# A minibinder against an Aeropyrum dUTPase

The binder covers a largely hydrophobic stretch of strands, bordered by loops and a helix, on a probable deoxyuridine 5'-triphosphate nucleotidohydrolase (dUTPase) from Aeropyrum.

Target sequence: MFLSGRDLVLLGVVKGHSNGAIQPAGVDLSVGEIESLADAGFLGEEDKIMPKGDRIQCEYGVCELEPGAYRLRFNEVVSIPPGHVGFCFPRSSLLRMGCYLGCAVWDPGYTGRGQAMLLVANPHGLRLEMGSRIAQLVVARVEGPLTSLYKGDYQGEGL

Starting 65-residue binder: SSFEEEVARIQEAQNNIFLLVIAAFSGDDGVDEAIDEIDRRLEGVSPPIAEILKDQLRAILEARQ

Predicted structure:
Amino acid sequence: MFLSGRDLVLLGVVKGHSNGAIQPAGVDLSVGEIESLADAGFLGEEDKIMPKGDRIQCEYGVCELEPGAYRLRFNEVVSIPPGHVGFCFPRSSLLRMGCYLGCAVWDPGYTGRGQAMLLVANPHGLRLEMGSRIAQLVVARVEGPLTSLYKGDYQGEGL
Amino acid sequence: SSFEEEVARIQEAQNNIFLLVIAAFSGDDGVDEAIDEIDRRLEGVSPPIAEILKDQLRAILEARQ
Repeated sequence: MFLSGRDLVLLGVVKGHSNGAIQPAGVDLSVGEIESLADAGFLGEEDKIMPKGDRIQCEYGVCELEPGAYRLRFNEVVSIPPGHVGFCFPRSSLLRMGCYLGCAVWDPGYTGRGQAMLLVANPHGLRLEMGSRIAQLVVARVEGPLTSLYKGDYQGEGL
Repeated sequence: SSFEEEVARIQEAQNNIFLLVIAAFSGDDGVDEAIDEIDRRLEGVSPPIAEILKDQLRAILEARQ
């Protein structure tokens, strides 16, 4: 049901992985870009307006983050095959530092550089190096007939 | 189906781990009981995925010390 990390790379589900990223059951994803949120978002029954983000400037590739919620984009391009779904989990090191990644389900047919919410709950903040492996993507085959492919607003994001 | 049940257990575990991170860094005394309950509910999850989530629980426990 779940694909191996090796198969995720071989099948082109994950492109641009870093050294040491292949895990037995998944592939690690790395930090690409981080934004602070600059205004309120809107979530309606039929539409949505994403909050604007201000890109965090990182001196010598290291971002110093105060406590708060941030919008994080991964470096890797993820292409979820038809009949599959993806899940994303923060690496345990991030949790040990008092932080978390809020990840949504990755739908069949999605392609893009994914986003997650980075939560810095540690009152002393987090220093985060760009390109660090921060999450693990796992992909499961959905049993049953495929009914639709992803056509949402995020298709091709970050490309 | 058993797949839909497994997806639900994974999502529930992730949500509870998220709340545990907040509780652990706010000094909440109930974190140990919550960790034990989440660990029990992972017994029905595919071993590679359960291991990822158990590693996250261990990380929270270590970060509290």

All structures and binding effects here are computed, not measured, and may be mistaken. Each mutant is compared with its parent, the best design so far, and its replacements carry forward only if it does better. Replacements are always in the binder.

## Helix 1, the loop and helix 3

Binder Gln14 hydrogen-bonds with target Cys88 and Tyr100 and rests against Phe89. Binder Ser46 touches target Phe2, and Ala59 meets target Ser92 and Arg96. With Gln14Tyr, Ser46Lys and Ala59Trp together, is binding increased, decreased or unchanged?

Prediction: Decreased. No reliable bound arrangement emerges. The larger side chains may crowd the interface, but none can be singled out.

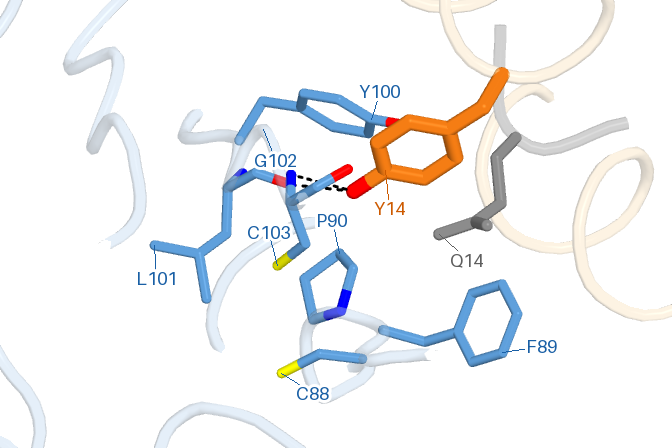
Gln14Tyr near target Cys88, Phe89 and Tyr100, with the old side chain gray, the new one orange and target residues blue. Here and below, any dashes link polar atoms that lie close in one sampled model; some don't hold up in repeat predictions, and the text doesn't count them.

Binder Asp55 grazes target Ser92. For binding, is Asp55Glu an improvement or a regression?

Prediction: Neither; it is on par with the parent, though its placement is uncertain. Keeping the negative charge may explain the tolerance.

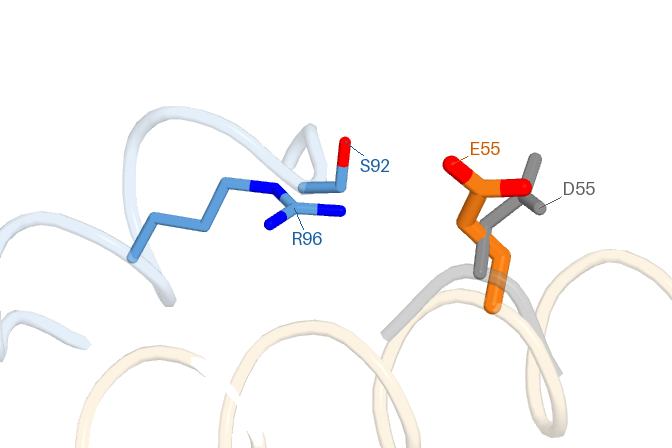
Asp55Glu beside target Ser92 and Arg96.

Binder Gln56 lies against target Pro90 and Leu95 and hydrogen-bonds to the Pro90 backbone. Does Gln56Asn help or harm binding?

Prediction: Neither, really. The shorter amide keeps Leu95 but loses Pro90, suggesting that this hydrogen bond is dispensable.

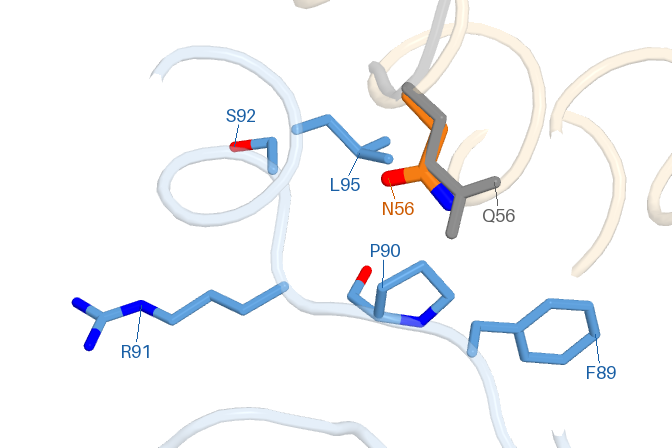
Gln56Asn with target Pro90, Ser92 and Leu95.

Binder Pro48 only just reaches target Ala25. Does Pro48Gln reduce binding?

Prediction: No, binding holds. Glutamine sits more fully against Ala25, apparently to little benefit.

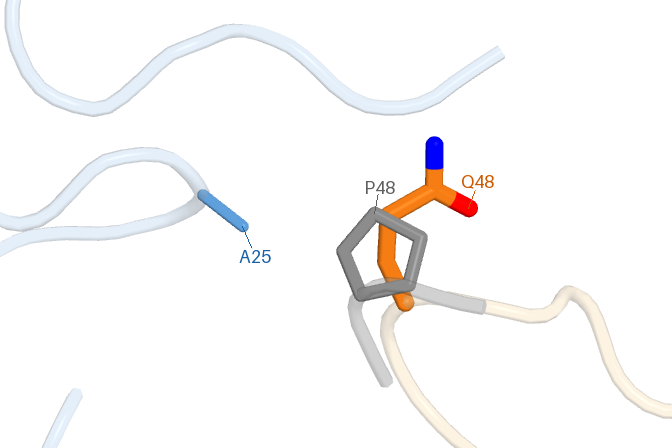
Pro48Gln next to target Ala25.

## The hydrophobic strands

Binder Ile52 presses against target Phe89. Does Ile52Tyr leave binding increased, decreased or unchanged?

Prediction: Decreased. The mutant cannot be placed with confidence. A rigid ring tipped with a hydroxyl may fit poorly where the compact isoleucine sits.

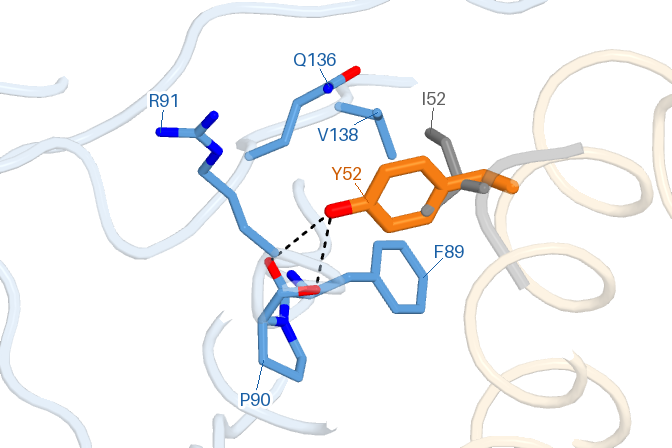
Ile52Tyr near target Phe89, Pro90 and Gln136.

Binder Ile49 covers target Phe2 and Val138, while Ile52 meets target Phe89. Is Ile49Asp with Ile52Val an improvement or a regression?

Prediction: A regression, with no dependable model of the complex. Burying a charge against nonpolar residues is a plausible cost, though the shorter valine could contribute.

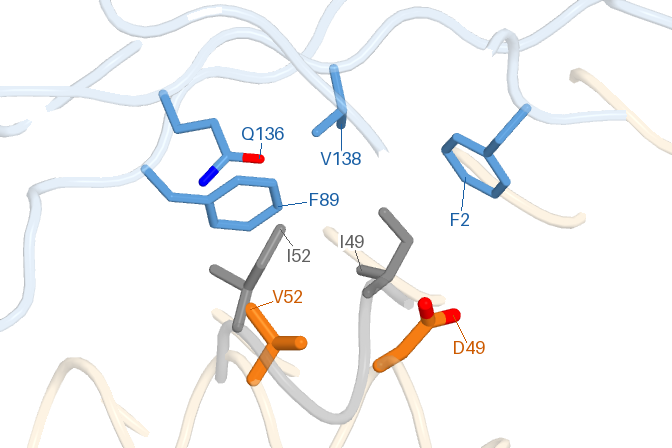
Ile49Asp and Ile52Val laid onto the parent's pose, with target Phe2, Phe89 and Val138.

Binder Phe3 touches target Met1, Val85, Ala140 and Val142. Gln14 bonds to target Cys88 and Tyr100, and Phe25 lies on target Gly98. Do Phe3His, Gln14Ile and Phe25Tyr together help or harm binding?

Prediction: Neither, really. The bound geometry is uncertain, so contacts cannot explain this. The Gln14 amide may be replaceable, or opposing effects may cancel.

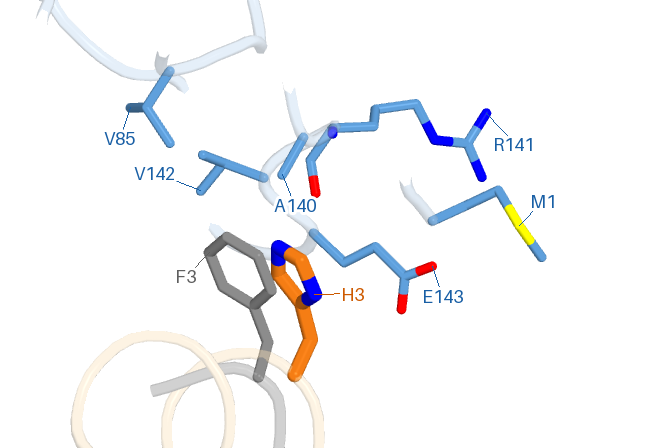
Phe3His among target Met1, Val85, Ala140 and Val142.

The parent still has Phe3 on that nonpolar patch. Does Phe3Tyr reduce binding?

Prediction: No, it increases it, and this mutant becomes the parent. Tyrosine keeps target Val85 and Val142 but gives up Met1 and Ala140. An aromatic ring seems to suit the valines, though the contacts do not account for the gain.

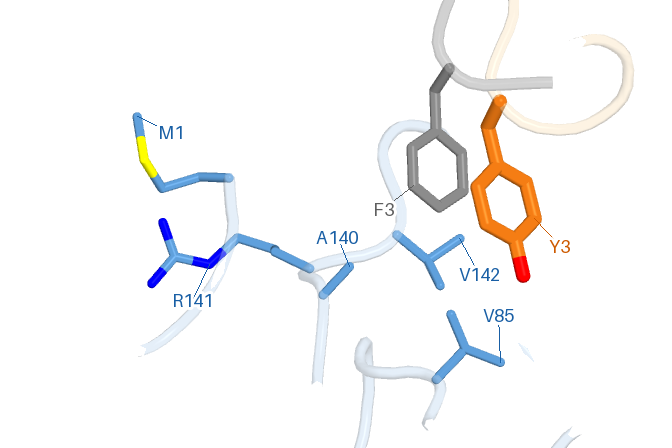
Phe3Tyr with target Met1, Val85, Ala140 and Val142.

## The target helix and surrounding loops

Binder Phe18 contacts target Tyr100, Met117 and Leu119, and Phe25 contacts target Gly98 and Ala121. On binder helix 3, Pro48 meets target Ala25, and Gln56 meets target Pro90 and Leu95. With Phe18Met, Phe25Thr, Pro48Gln and Gln56Asn, is binding increased, decreased or unchanged?

Prediction: Increased, and all four carry forward. Of their target partners, Met18 keeps only Tyr100 and Asn56 only Leu95, while Thr25 retains its neighbours and Gln48 adds Phe2. Binder Val21 shifts from target Tyr100 to Gly98 and Cys99, and binder Asp55 and Ile60 lose their hold on the target helix. Removing bulky rings may let helix 1 settle differently, but no replacement is isolated here.

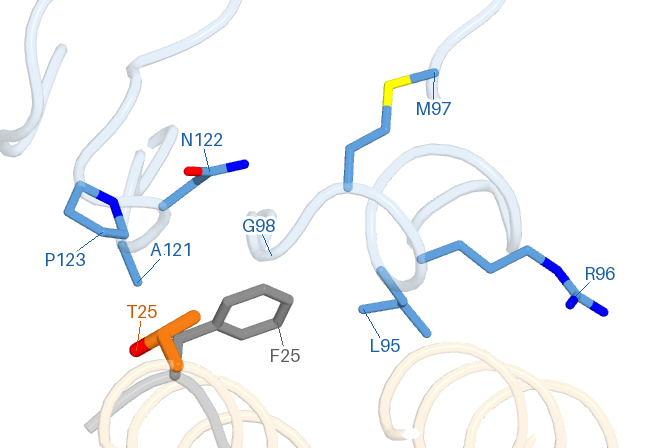
Phe25Thr near target Gly98, Ala121 and Asn122.

Binder Gln48 touches target Phe2 and Ala25, and Ile52 touches target Phe89. Ala59 sits against target Ser92 and Arg96, and Glu62 forms a salt bridge with that arginine. Are Gln48Glu, Ile52Leu, Ala59Gly and Glu62Ile together an improvement or a regression?

Prediction: A regression. Leu52 keeps its partner, but Glu48 and Gly59 hardly reach the target, and Ile62 meets Arg96 without pairing its charge. Thinner packing and the lost salt bridge probably outweigh gains elsewhere, including a hydrogen bond from Asn56 to target Pro90.

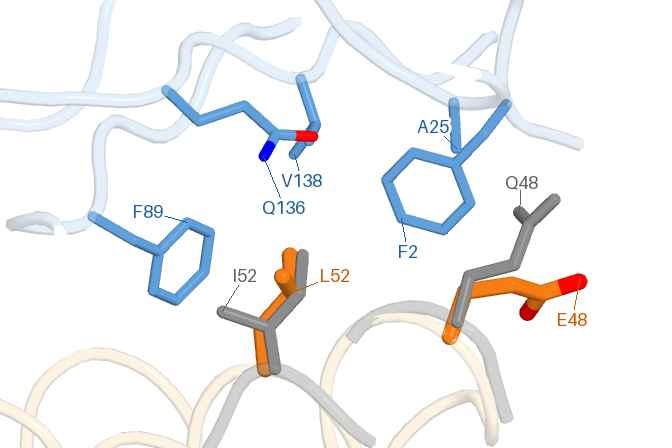
Ile52Leu and Gln48Glu with target Phe2, Ala25 and Phe89.

The methyl group of binder Ala59 lies against target Ser92 and Arg96. Does Ala59Gln help or harm binding?

Prediction: It harms binding greatly, and no trustworthy pose results. There is probably too little room for a long side chain, which would also fit the earlier mutant containing Ala59Trp.

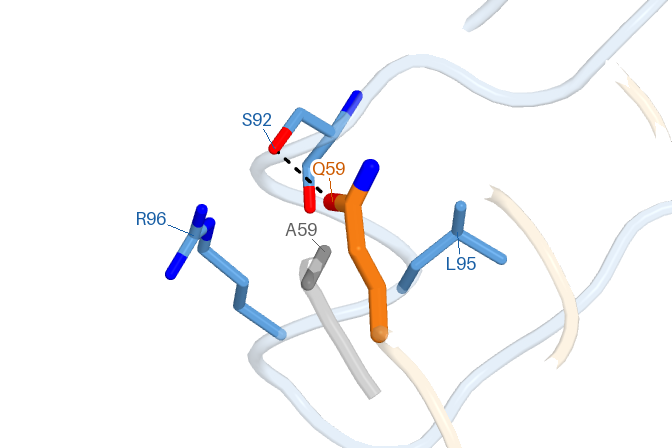
Ala59Gln beside target Ser92, Leu95 and Arg96.

One turn along, binder Ala63 also touches target Arg96. Does Ala63Leu reduce binding?

Prediction: No, it increases it, and the leucine is kept. It contacts target Gly98 instead, while binder Val21 and Ile60 engage target Leu95 and Asp55 hydrogen-bonds to target Ser92. Glycine has no side chain, so it may leave a surface that leucine can cover.

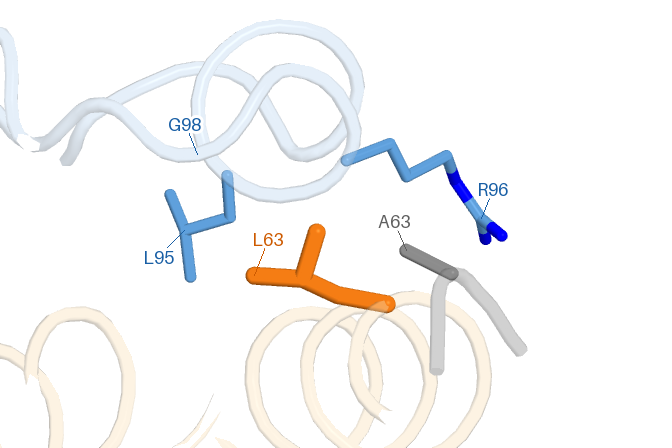
Ala63Leu with target Leu95, Arg96 and Gly98.

## The rim and the packing beside it

Binder Glu6 has no lasting contact with the target. Does Glu6Met leave binding increased, decreased or unchanged?

Prediction: Essentially unchanged. Methionine finds no stable partner either, which may be why removing the charge matters little.

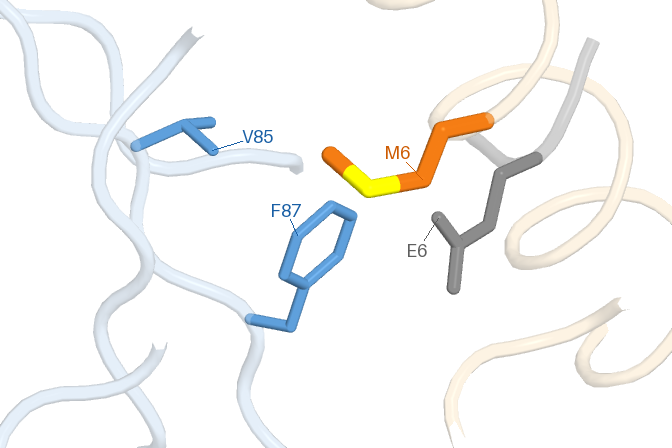
Glu6Met near target Val85 and Phe87.

Binder Ile49 now contacts target Phe2, Phe87, Phe89 and Val138, and Ile60 contacts target Leu95. Binder Ser2 and Arg58 lack steady partners. Are Ser2Thr, Ile49Val, Arg58Asp and Ile60Thr together an improvement or a regression?

Prediction: Neither; the mutant performs on par. Val49 keeps only Phe2 and Phe89, and Thr60 just brushes Leu95. New hydrogen bonds from binder Thr25 and Asn56 to the target backbone at Ala121 and Pro90 may offset the losses.

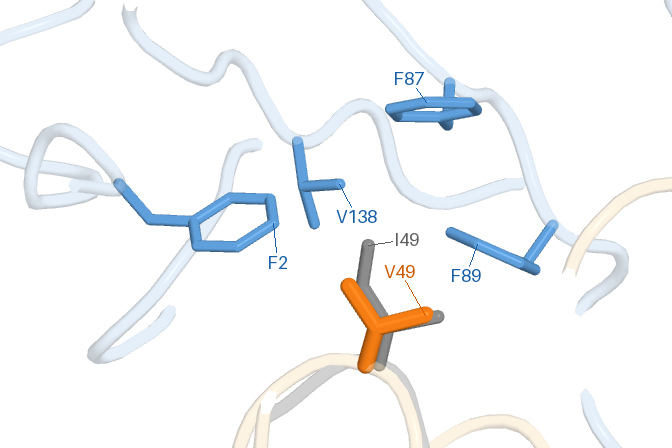
Ile49Val among target Phe2, Phe87, Phe89 and Val138.

Binder Tyr3 rests on target Val85 and Val142, while Ser26 makes no consistent contact. Does Tyr3Phe with Ser26Ala help or harm binding?

Prediction: It helps, and both replacements carry forward. Phe3 touches the same valines, Ala26 stays off the target, and binder Thr25 loses target Gly98, so contacts offer no explanation. Alanine may stabilize helix 1, but it is not tested alone.

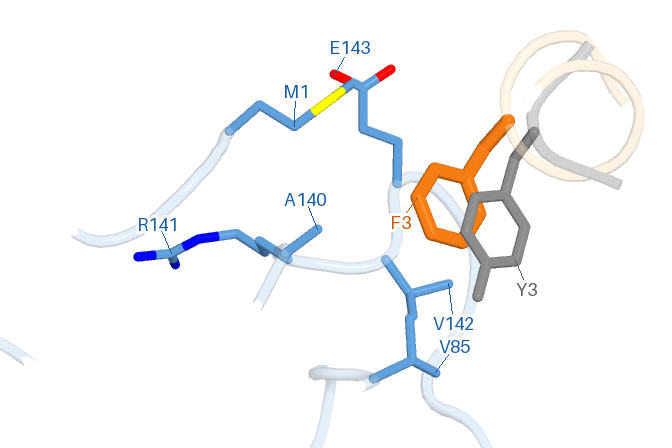
Tyr3Phe beside target Val85 and Val142.

Binder Glu6 and Ala24 have no regular target partners, and Ile60 leans on target Leu95. Do Glu6Met, Ala24Leu and Ile60Thr together reduce binding?

Prediction: No, they increase it, and all are kept. Met6 and Leu24 make no lasting contact, and Thr60 skims Leu95. Binder Thr25 gains target Gly98 and Asn122, while target Leu95 trades binder Val21 for Ala59. Only Ala24Leu has not appeared in a neutral mutant, so it may adjust the helices' packing, but the gain could require the combination.

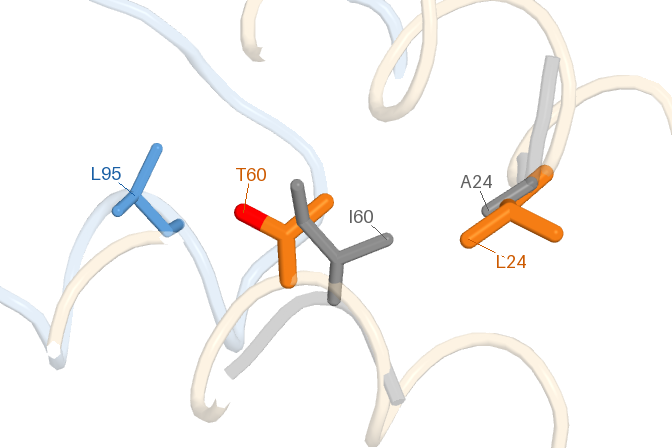
Ile60Thr and Ala24Leu with target Leu95.

## The whole interface

This last mutant is the best design overall, with a confidently modelled interface and far better predicted binding than the start. It carries Glu6Met, Phe18Met, Ala24Leu, Phe25Thr, Ser26Ala, Pro48Gln, Gln56Asn, Ile60Thr and Ala63Leu.

Final sequence: SSFEEMVARIQEAQNNIMLLVIALTAGDDGVDEAIDEIDRRLEGVSPQIAEILKDNLRATLELRQ

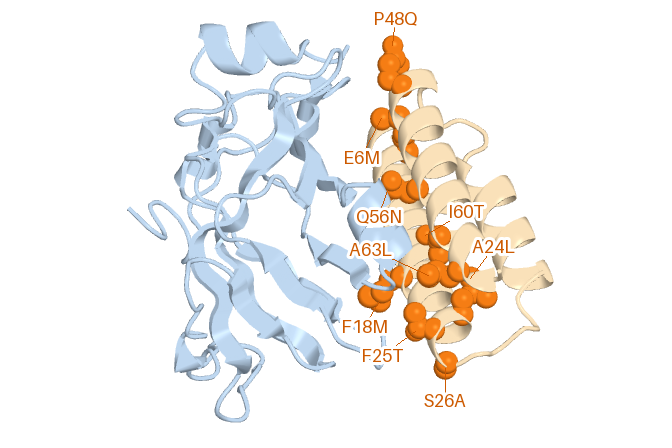
The final complex, with the target pale blue, the binder pale orange and side chains that differ from the start as orange spheres.

The predictions favor a nonpolar face over target Phe87, Phe89 and Val138, supplied by binder Val7, Ile10, Ile49, Ile52 and Leu53. Phenylalanine or tyrosine at position 3 covers target Val85 and Val142, while binder Ile17 and Met18 cover target Tyr100. Amides at 14 and 56 bond to the target backbone, although neither bond is shown to be essential.

Around the target helix, the predictions favor alanine at 59 and leucine at 63, with Glu62 paired to target Arg96 and, as part of a combination, threonine at 25. They disfavor tyrosine at 52 and especially a long side chain such as glutamine at 59. Less certainly, because other replacements accompany them, they also argue against a charge at 49, glycine at 59 and removing the acid at 62.